# A Nanobody on the Acidic, Phenylalanine-Lined Face of a Bacterial DUF4375 Protein

The surface covered by this binder is a greasy patch of helix, rich in phenylalanine and ringed by glutamates. It belongs to a bacterial DUF4375 domain-containing protein, and the binder is a nanobody, which reaches it mainly through three loops, CDR1, CDR2 and CDR3. Every structure and every binding outcome below was computed, and none was measured.

Target sequence: MITESTIERVLARLESGRDDFAVEIQDFAEAQPFLMSYLTNEETEAFTEEEREFLLFGALVIYQSVTDQLVEPGVADVAQISAAEEANYVILQGTKGNFRDRLTPFFEQSPQEDLLAFVEDMLVADEEDAITKEGREPLFVTLKTVVDVLT

Starting binder sequence: EVQLVESGGGLVRAGGSLRLSCAASLRILNKPGVTMGWFRQDPGKEREFVAAILLFLETTSYPDSVKGRFTISKDNARNAVYLQMNNLKPEDTAVYYCAVSYKSSRDPADYKYWGQGTQVTVSS

Predicted complex (target, then binder):
């Protein structure tokens, strides 16, 4: 299980402005080319530009938390990504209520509670208009899929 | 709250260049979902969009009037955004403002925090 302290260390480093994000994103893309394709394909054009930034930022935090605390994960392939996404949408479609209520089964069914808490917190942060209400659930499923295939 | 301070304005001859700087009080240049923009204003007129940068991935936007002449960029080391203005024309004369928004936009009404402005004067 990836710990909160690992996630906080990675966040602090990325938000400090000392690292070159282009290099960090390139390293991620080279390590996980099919995940990068998943996160940047034409279907993500349904997200706003701001939402796509949160998607890449969140995925980078997940990837770096895994490599920081564990070993380099194997390359996730298209079939693994597709299957994980489908499973996550099945879970989501069985839920009711507000955004936080709809996340309960994801937390109950995953050992990665701290990574899921990071994703939830990022998506409900108090930054005005950065993430639309309509985008929250698809962004969560996309990032949950990243968690699933990297852990 | 973000505080913004512009600098680099001044008097320049037509065809010349200036680089404006906007320093931010908080580390926002590496946060997703944050846009910094430049606007300009003549006395008695509405603020006009000049440039914007979506800071995390550095996606830029320009109106046709400045495209090819102006370039917006960020400098993480100095926590600042720059506006490089080349081939300046008398009609570029204005007070230039930097601003921050949490959505990509050309509309000044969408920008939440504003600097005090810096004067740019282009003589013929």
């Amino acid at each position: 299980m990836i710990t909160e302290s690992t996630i906080e260390r990675v966040l602090a480093r990325l938000e400090s402005g000392r690292d070159d994000f282009a290099v960090e994103i390139q390293d991620f893309a080279e390590a996980q080319p099919f995940l990068m394709s998943y996160l940047t394909n034409e279907e993500t054009e349904a997200f706003t530009e701001e939402e796509r930034e949160f998607l890449l930022f969140g995925a980078l935090v997940i990837y770096q938390s895994v490599t920081d605390q564990l070993v380099e994960p194997g390359v996730a392939d298209v079939a693994q990504i597709s299957a994980a996404e489908e499973a996550n949408y099945v879970i989501l479609q069985g839920t009711k209520g507000n955004f936080r209520d709809r996340l309960t089964p994801f937390f109950e069914q995953s050992p990665q509670e701290d990574l899921l808490a990071f994703v939830e917190d990022m998506l409900v942060a108090d930054e005005e208009d950065a993430i639309t209400k309509e985008g929250r659930e698809p962004l969560f499923v996309t990032l949950k899929t990243v968690v699933d295939v990297l852990t | 709250e973000v505080q913004l301070v512009e600098s680099g304005g001044g008097l320049v001859r037509a065809g010349g260049s200036l680089r404006l700087s906007c320093a931010a009080s908080l580390r926002i240049l590496n946060k997703p979902g944050v846009t910094m923009g430049w606007f300009r204003q003549d006395p008695g007129k509405e603020r006009e969009f000049v440039a914007a940068i979506l800071l995390f991935l550095e996606t830029t936007s320009y109106p046709d009037s400045v495209k090819g002449r102006f370039t917006i960029s960020k400098d993480n080391a100095r926590n600042a955004v720059y506006l490089q203005m080349n081939n300046l024309k008398p009609e570029d004369t204005a007070v230039y403002y930097c601003a921050v928004s949490y959505k990509s936009s050309r509309d000044p009404a969408d920008y939440k925090y504003w600097g005090q402005g810096t004067q740019v004067t282009v003589s013929s």

Residues are numbered sequentially along each chain, not by an antibody scheme.

On the target, F21, I25, L56 and F57 formed the greasy centre, with E49, E50 and E53 along one side and E127 and E128 in a loop at the edge. In the starting model, binder F56 (CDR2) sat on the greasy centre and touched E53. Binder P32 (CDR1) covered E53, F54 and F57, and binder N30 (CDR1) touched F21. The backbones of binder G33, L57 and S104 hydrogen-bonded to E53, E53 and E50 respectively, while binder K112 (CDR3) formed a salt bridge with E128.

## CDR2 and the edge of CDR3

Trial 1 made the edits L55K + F56D + S104K. In CDR2, L55 only grazed target E53, while F56 filled the greasy centre. In CDR3, S104 held E50 through its backbone. With L55K + F56D + S104K, the binder was expected to bind far less tightly, so the starting design remained the baseline. The model gave no trustworthy placement, so no new contacts could be read. One likely factor is that F56D put a negative charge among hydrophobic side chains and next to E53.

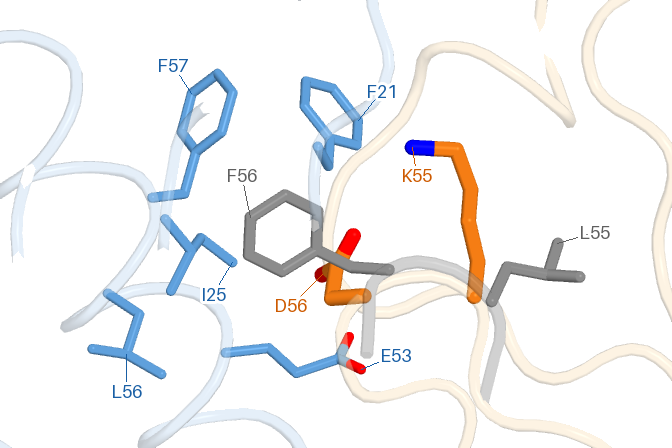
Binder edits F56D and L55K, laid onto the earlier design's pose, with old side chains in gray, new ones in orange and target residues F21, I25, E53, L56 and F57 in blue. Only one of the repeated predictions is pictured each time, with dashes for its possible hydrogen bonds; a bond that most other predictions lack is treated as absent in the text.

Trial 2 made the edits L29G + L54G + E58G. L29 (CDR1) and E58 (CDR2) had no steady contact with the target, whereas L54 (CDR2) lay against E49 and E53. The annotation for L29G + L54G + E58G would read: probably a much worse binder. The baseline did not change. Again the pose was too uncertain to interpret, though glycine at 54 has no side chain to cover those glutamates, which may have contributed.

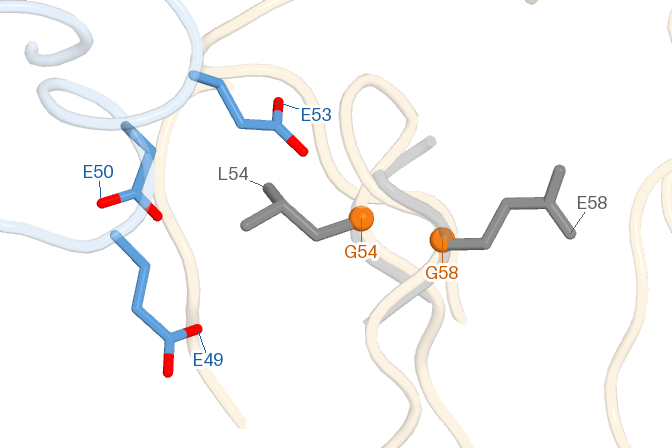
Binder edits L54G and E58G, laid onto the earlier design's pose, beside target residues E49, E50 and E53.

Trial 3 made the edits L54R + Y102F. L54 still lay against E49 and E53, and Y102 (CDR3) rested on E127. The binder with L54R + Y102F was predicted to be a stronger hit than the running best, and it became the new baseline. R54 formed salt bridges with E49, E50 and E53, F102 moved onto E128, and K103 settled on E50, although L57 lost its backbone hydrogen bond to E53. A positive charge facing three negative ones probably helped, but the two edits were not separated.

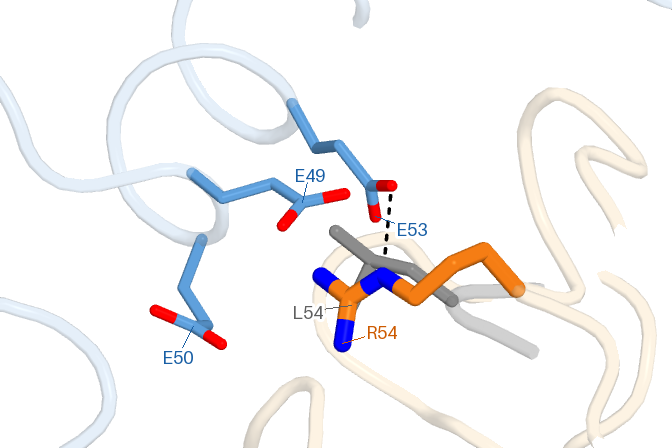
Binder edit L54R beside target residues E49, E50 and E53.

## CDR1 and its reach toward E15

Trial 4 made the edits R27K + G33T + R54L. R27 (CDR1) brushed E15 and S16, the backbone of G33 bonded to E53, and R54 held its three glutamates. R27K + G33T + R54L in the binder: likely a far poorer binder than the baseline, which was kept. No reliable pose emerged. Leucine cannot replace the charge pairing of R54, a plausible part of the loss.

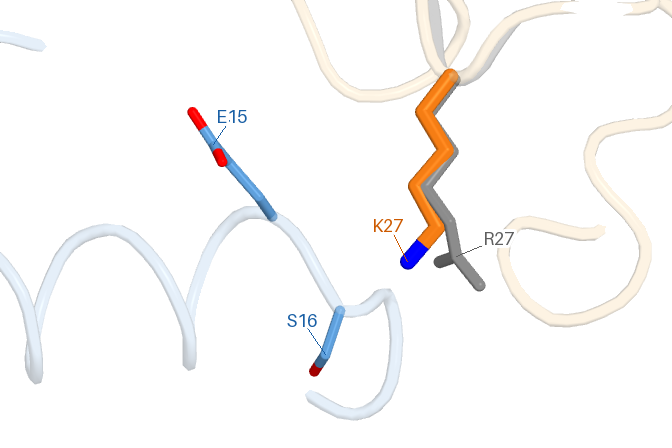
Binder edit R27K, laid onto the earlier design's pose, beside target residues E15 and S16.

Trial 5 made the edits M36V + R54G + F102Y. M36, listed with CDR1, had no steady target contact, R54 bridged to E49, E50 and E53, and F102 lay on E128. With M36V + R54G + F102Y, the binder was expected to bind less tightly, and the baseline stood. Y102 still covered E128, and R27 gained a side-chain hydrogen bond to the backbone of E15. Against that, G54 touched nothing and S104 lost its hydrogen bond to E49. The missing positive charge at 54 is the likeliest reason.

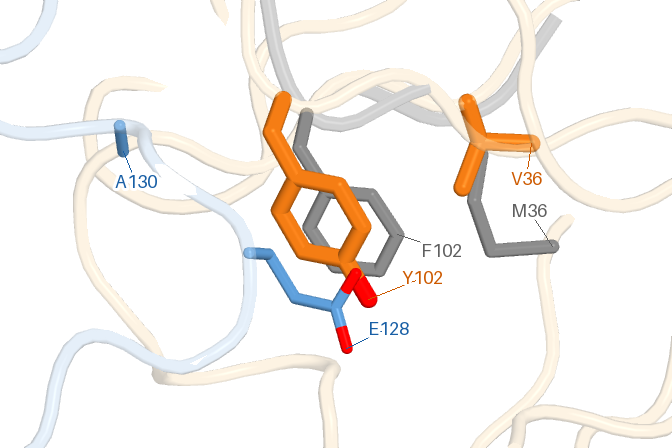
Binder edits F102Y and M36V, with target residues E128 and A130.

Trial 6 made the edits L29G + K31R, both in CDR1, at two positions without steady target contact. The annotation for L29G + K31R would read: probably a neutral change. The edits were not carried forward. G29 now grazed E15 and R31 still made no steady contact, while N30 lost its packing on E15 and F56 its packing on I25. Little was at stake at either position, and K31R kept the positive charge, which fits the flat result.

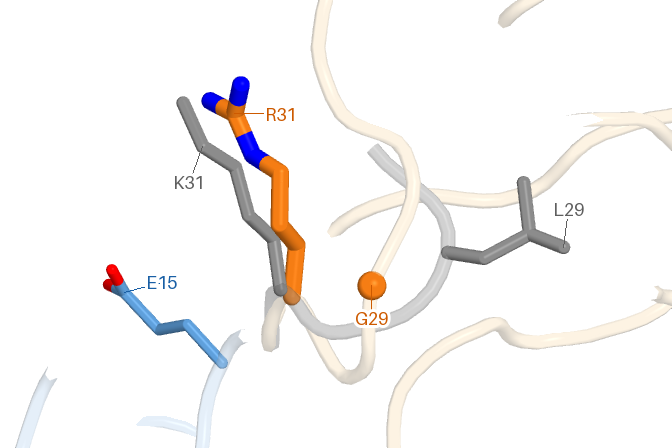
Binder edits L29G and K31R beside target residue E15.

## The greasy centre and the E15 side

Trial 7 made the edits R27D + F56I. R27 brushed E15 and S16, and F56 packed on F21, I25, E53, L56 and F57. The binder with R27D + F56I was predicted to be a far weaker hit than the running best, so nothing was carried forward. The contacts could not be resolved with any confidence. Isoleucine is greasy but lacks the aromatic ring that F56 had laid on this patch, which may matter here.

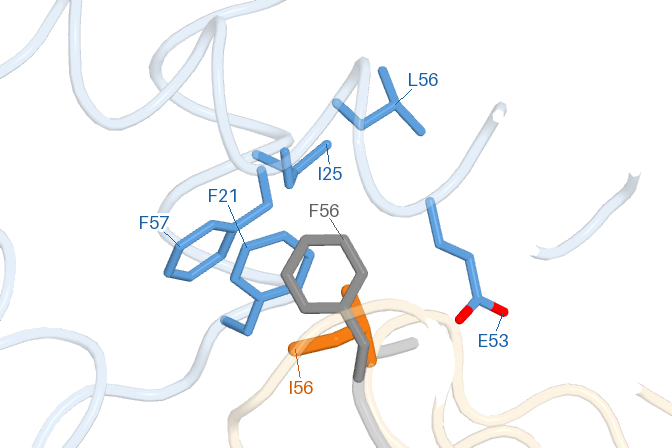
Binder edit F56I among target residues F21, I25, E53, L56 and F57.

Trial 8 made the edits N30D + G33P, both in CDR1. The side chain of N30 hydrogen-bonded to the backbone of E15 and packed on E15 and F21, and the backbone of G33 bonded to E53. N30D + G33P in the binder: likely a far poorer binder than the baseline, which was retained. The model could not settle on a pose. D30 would have set a negative charge near that of E15, a probable handicap.

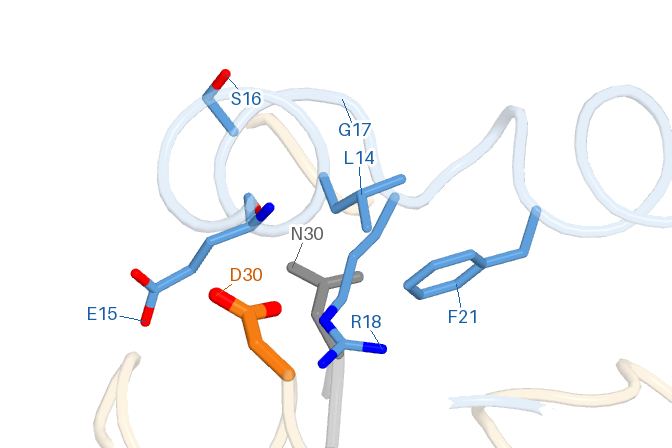
Binder edit N30D, with target residues L14, E15, S16, G17, R18 and F21.

Trial 9 made the edits K31R + E58G + A109S. K31 and A109 (CDR3) had no steady contact, while E58 sat near target D20, which carries the same negative charge. With K31R + E58G + A109S, the binder was expected to bind more tightly, and all three edits entered the baseline. R31 grazed F21 and L57 gained packing on A22, while N30 lost F21 and F56 lost I25. Removing the repulsion between E58 and D20 is a reasonable explanation, but the three edits were never tested apart. E58G had also been part of trial 2, a reminder that an edit in a failed set need not be the culprit.

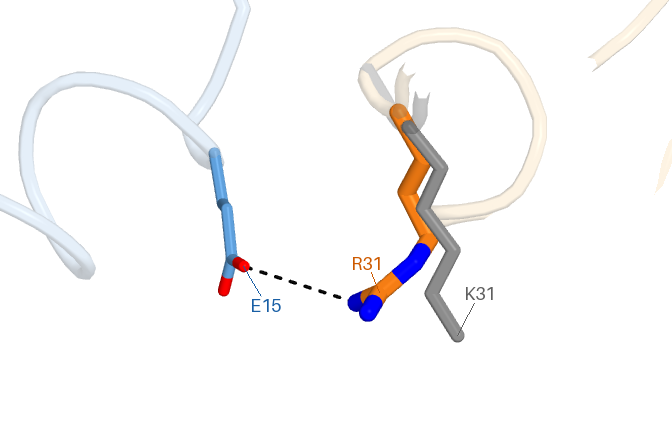
Binder edit K31R beside target residue E15.

## Position 32 and its surroundings

Trial 10 made the edits P32L + F102M. P32 packed on E53, F54 and F57, and F102 on E128. The annotation for P32L + F102M would read: probably a much worse binder. The baseline was unchanged. Both new side chains touched the same target residues as the old ones. What disappeared was packing by N30 on E15 and by R54 and K103 on E50. These contacts do not obviously account for so large a drop.

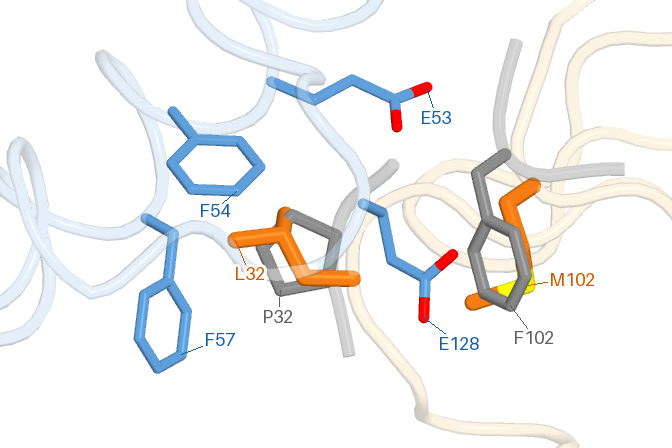
Binder edits P32L and F102M, with target residues E53, F54, F57 and E128.

Trial 11 made the edits R31Q + P32T, neighbours in CDR1. R31 grazed F21, and P32 still covered E53, F54 and F57. The binder with R31Q + P32T was predicted to be a far weaker hit than the running best, and neither edit was kept. T32 touched the same three residues, but Q31 touched nothing steadily, N30 lost both its hydrogen bond and its packing at E15, and R54 lost packing on E50. The lost polar hold on E15 may explain part of the decline.

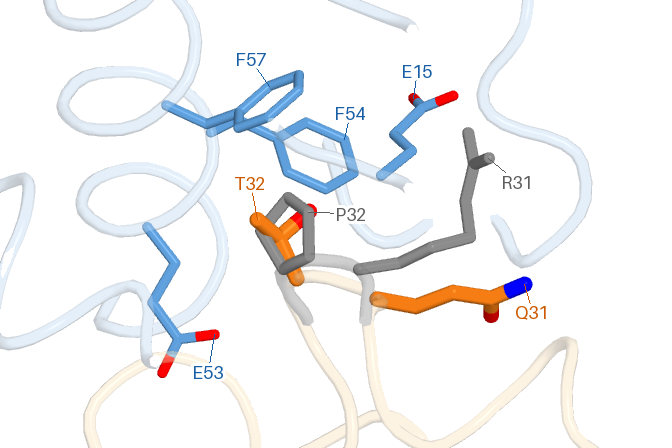
Binder edits P32T and R31Q, with target residues E15, E53, F54 and F57.

## The aromatic contact and the loops around it

Trial 12 made the edits F56G + F102Y. F56 packed on F21, E53, L56 and F57, and F102 on E128. F56G + F102Y in the binder: likely a far poorer binder than the baseline, which stayed in place. The interface could not be modelled reliably. Glycine has no side chain to cover the greasy centre, the more obvious liability of the two.

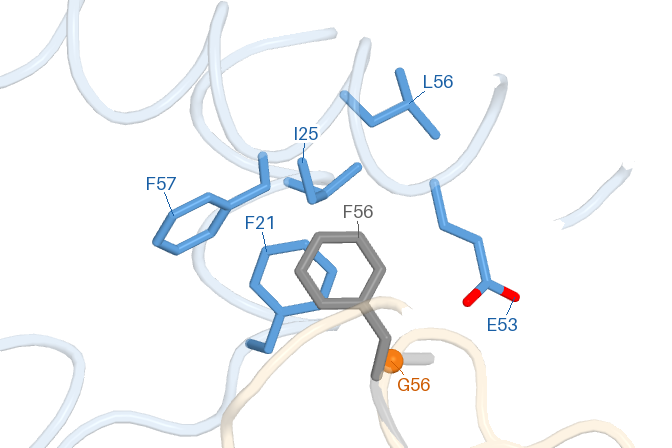
Binder edit F56G among target residues F21, I25, E53, L56 and F57.

Trial 13 made the edits R31F + S104I + K112T. R31 grazed F21, S104 hydrogen-bonded to E49 and, through its backbone, to E50, and K112 held its salt bridge with E128. With R31F + S104I + K112T, the binder was expected to bind far less tightly, and the baseline was left alone. No dependable contacts came out of the model. Uncharged threonine cannot form a salt bridge with E128, one probable cost among three edits.

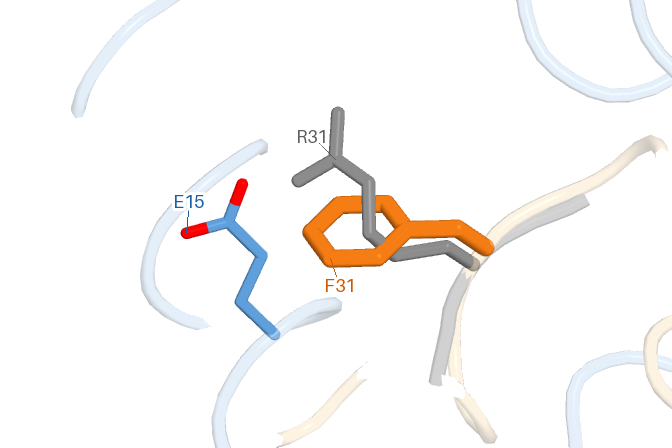
Binder edit R31F beside target residue E15.

Trial 14 made the edits P32I + R54L. P32 covered E53, F54 and F57, and R54 bridged to E49, E50 and E53 while packing on E50. The annotation for P32I + R54L would read: probably a much worse binder. The baseline held. The pose was unclear, but R54L removed the positive charge facing three glutamates, which probably hurt.

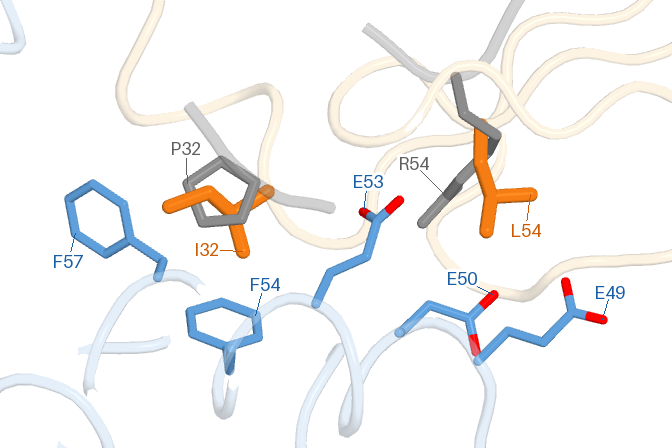
Binder edits P32I and R54L, with target residues E49, E50, E53, F54 and F57.

Trial 15 made the edits R27G + N30L + F56W. R27 no longer had a steady contact, N30 bonded to the backbone of E15 and packed on E15, and F56 occupied the greasy centre. The binder with R27G + N30L + F56W was predicted to be a far weaker hit than the running best, and all three edits were dropped. The new contacts were too uncertain to describe. A leucine side chain cannot form the hydrogen bond N30 made, a likely contributor.

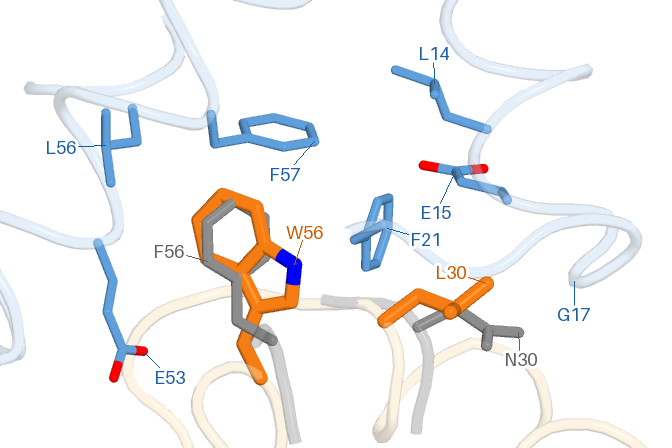
Binder edits F56W and N30L, with target residues L14, E15, G17, F21, E53, L56 and F57.

## CDR2 across the helices

Trial 16 made the edits L57W + K103R. L57 (CDR2) packed on A22, and K103 (CDR3) on E50. L57W + K103R in the binder: likely a poorer binder than the baseline, which remained. W57 reached I25, E53 and L56, R103 stayed on E50, and K112 added packing on E128. However, R54 lost packing on E50 and S104 its hydrogen bond to E49. The larger tryptophan gained greasy contact, perhaps at the expense of polar ones.

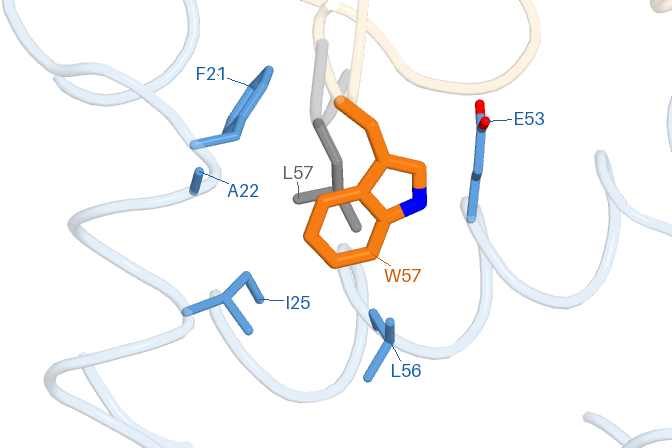
Binder edit L57W, with target residues F21, A22, I25, E53 and L56.

Trial 17 made the edits R54G + F56E. R54 bridged to the three glutamates, and F56 packed on F21, E53, L56 and F57. With R54G + F56E, the binder was expected to bind far less tightly, and the baseline was not replaced. The model offered no believable pose. The pair removed a positive charge and added a negative one on an acidic surface, a plain mismatch.

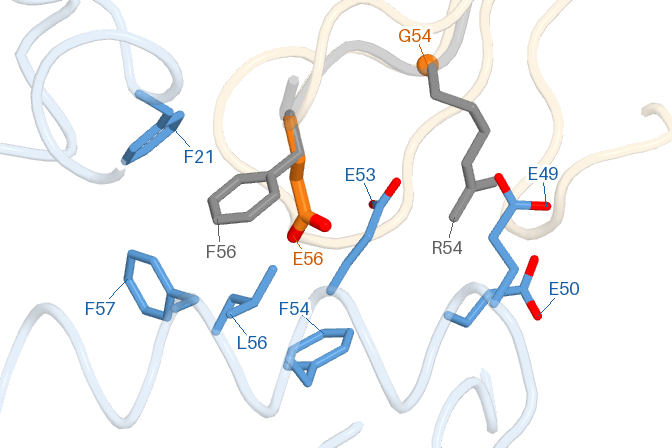
Binder edits F56E and R54G, laid onto the earlier design's pose, with target residues F21, E49, E50, E53, F54, L56 and F57.

Trial 18 made the edits F56W + F102Y. F56 again covered the greasy centre, and F102 lay on E128. The annotation for F56W + F102Y would read: probably a much worse binder. The baseline stood. W56 packed on everything F56 had touched and on I25 too, yet Y102 only skimmed E50, E127 and A130. L57 exchanged A22 for E53, and R54 lost packing on E50. The contacts alone do not explain the size of the drop.

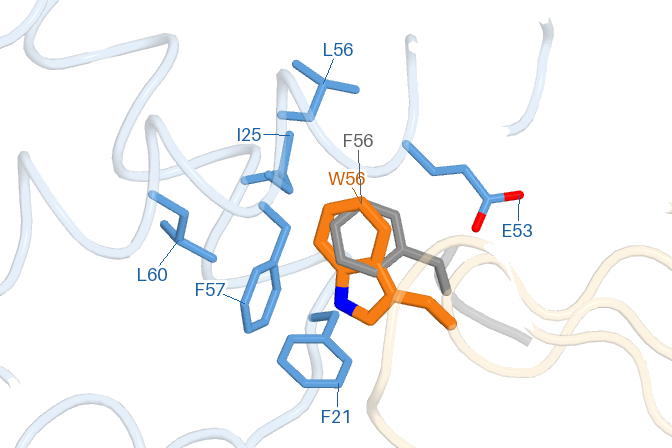
Binder edit F56W, with target residues F21, I25, E53, L56, F57 and L60.

The best design overall was therefore the baseline set in trial 9, carrying L54R + Y102F + K31R + E58G + A109S. It was predicted to bind far better than the starting design, with moderate confidence in its modelled interface.

Final binder sequence: EVQLVESGGGLVRAGGSLRLSCAASLRILNRPGVTMGWFRQDPGKEREFVAAIRLFLGTTSYPDSVKGRFTISKDNARNAVYLQMNNLKPEDTAVYYCAVSFKSSRDPSDYKYWGQGTQVTVSS

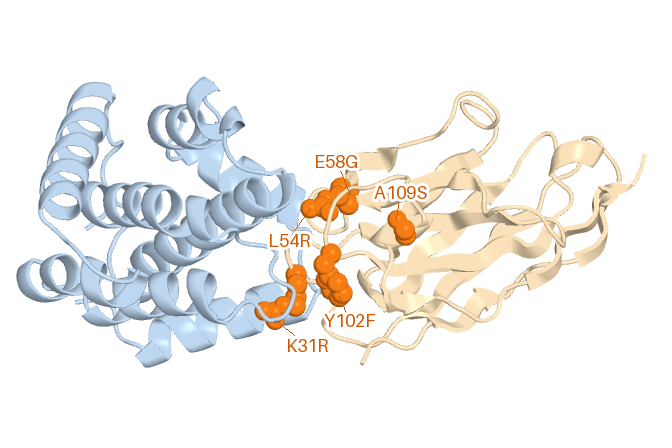
The whole final complex, with the target in pale blue, the binder in pale orange and the side chains that differ from the start as orange spheres.

## What this target wants from a binder

The predictions favor a binder that lays one aromatic side chain on the greasy centre and surrounds it with positive charge. Position 56 should stay phenylalanine: aspartate, isoleucine, glycine, glutamate and tryptophan all appeared in sets ranked far worse, though never alone. Position 54 favors arginine, facing E49, E50 and E53, and every set that replaced it with leucine or glycine lost ground. K112 opposite E128 and K103 on E50 fit the same pattern of charge, but each was tested only once, in company.

In CDR1, the predictions favor N30 for its hold on E15, G33 for its backbone bond to E53, and P32 over leucine, threonine or isoleucine, even though leucine and threonine kept the same contacts. In CDR3, S104 is best left alone, while position 102 seems to accept phenylalanine, with tyrosine less clearly judged.

Above all, avoid adding negative charge near these glutamates, and be wary of trading polar contacts for bulk. More contact did not reliably mean a better prediction, and because the edits always came in groups, each of these preferences remains an inference.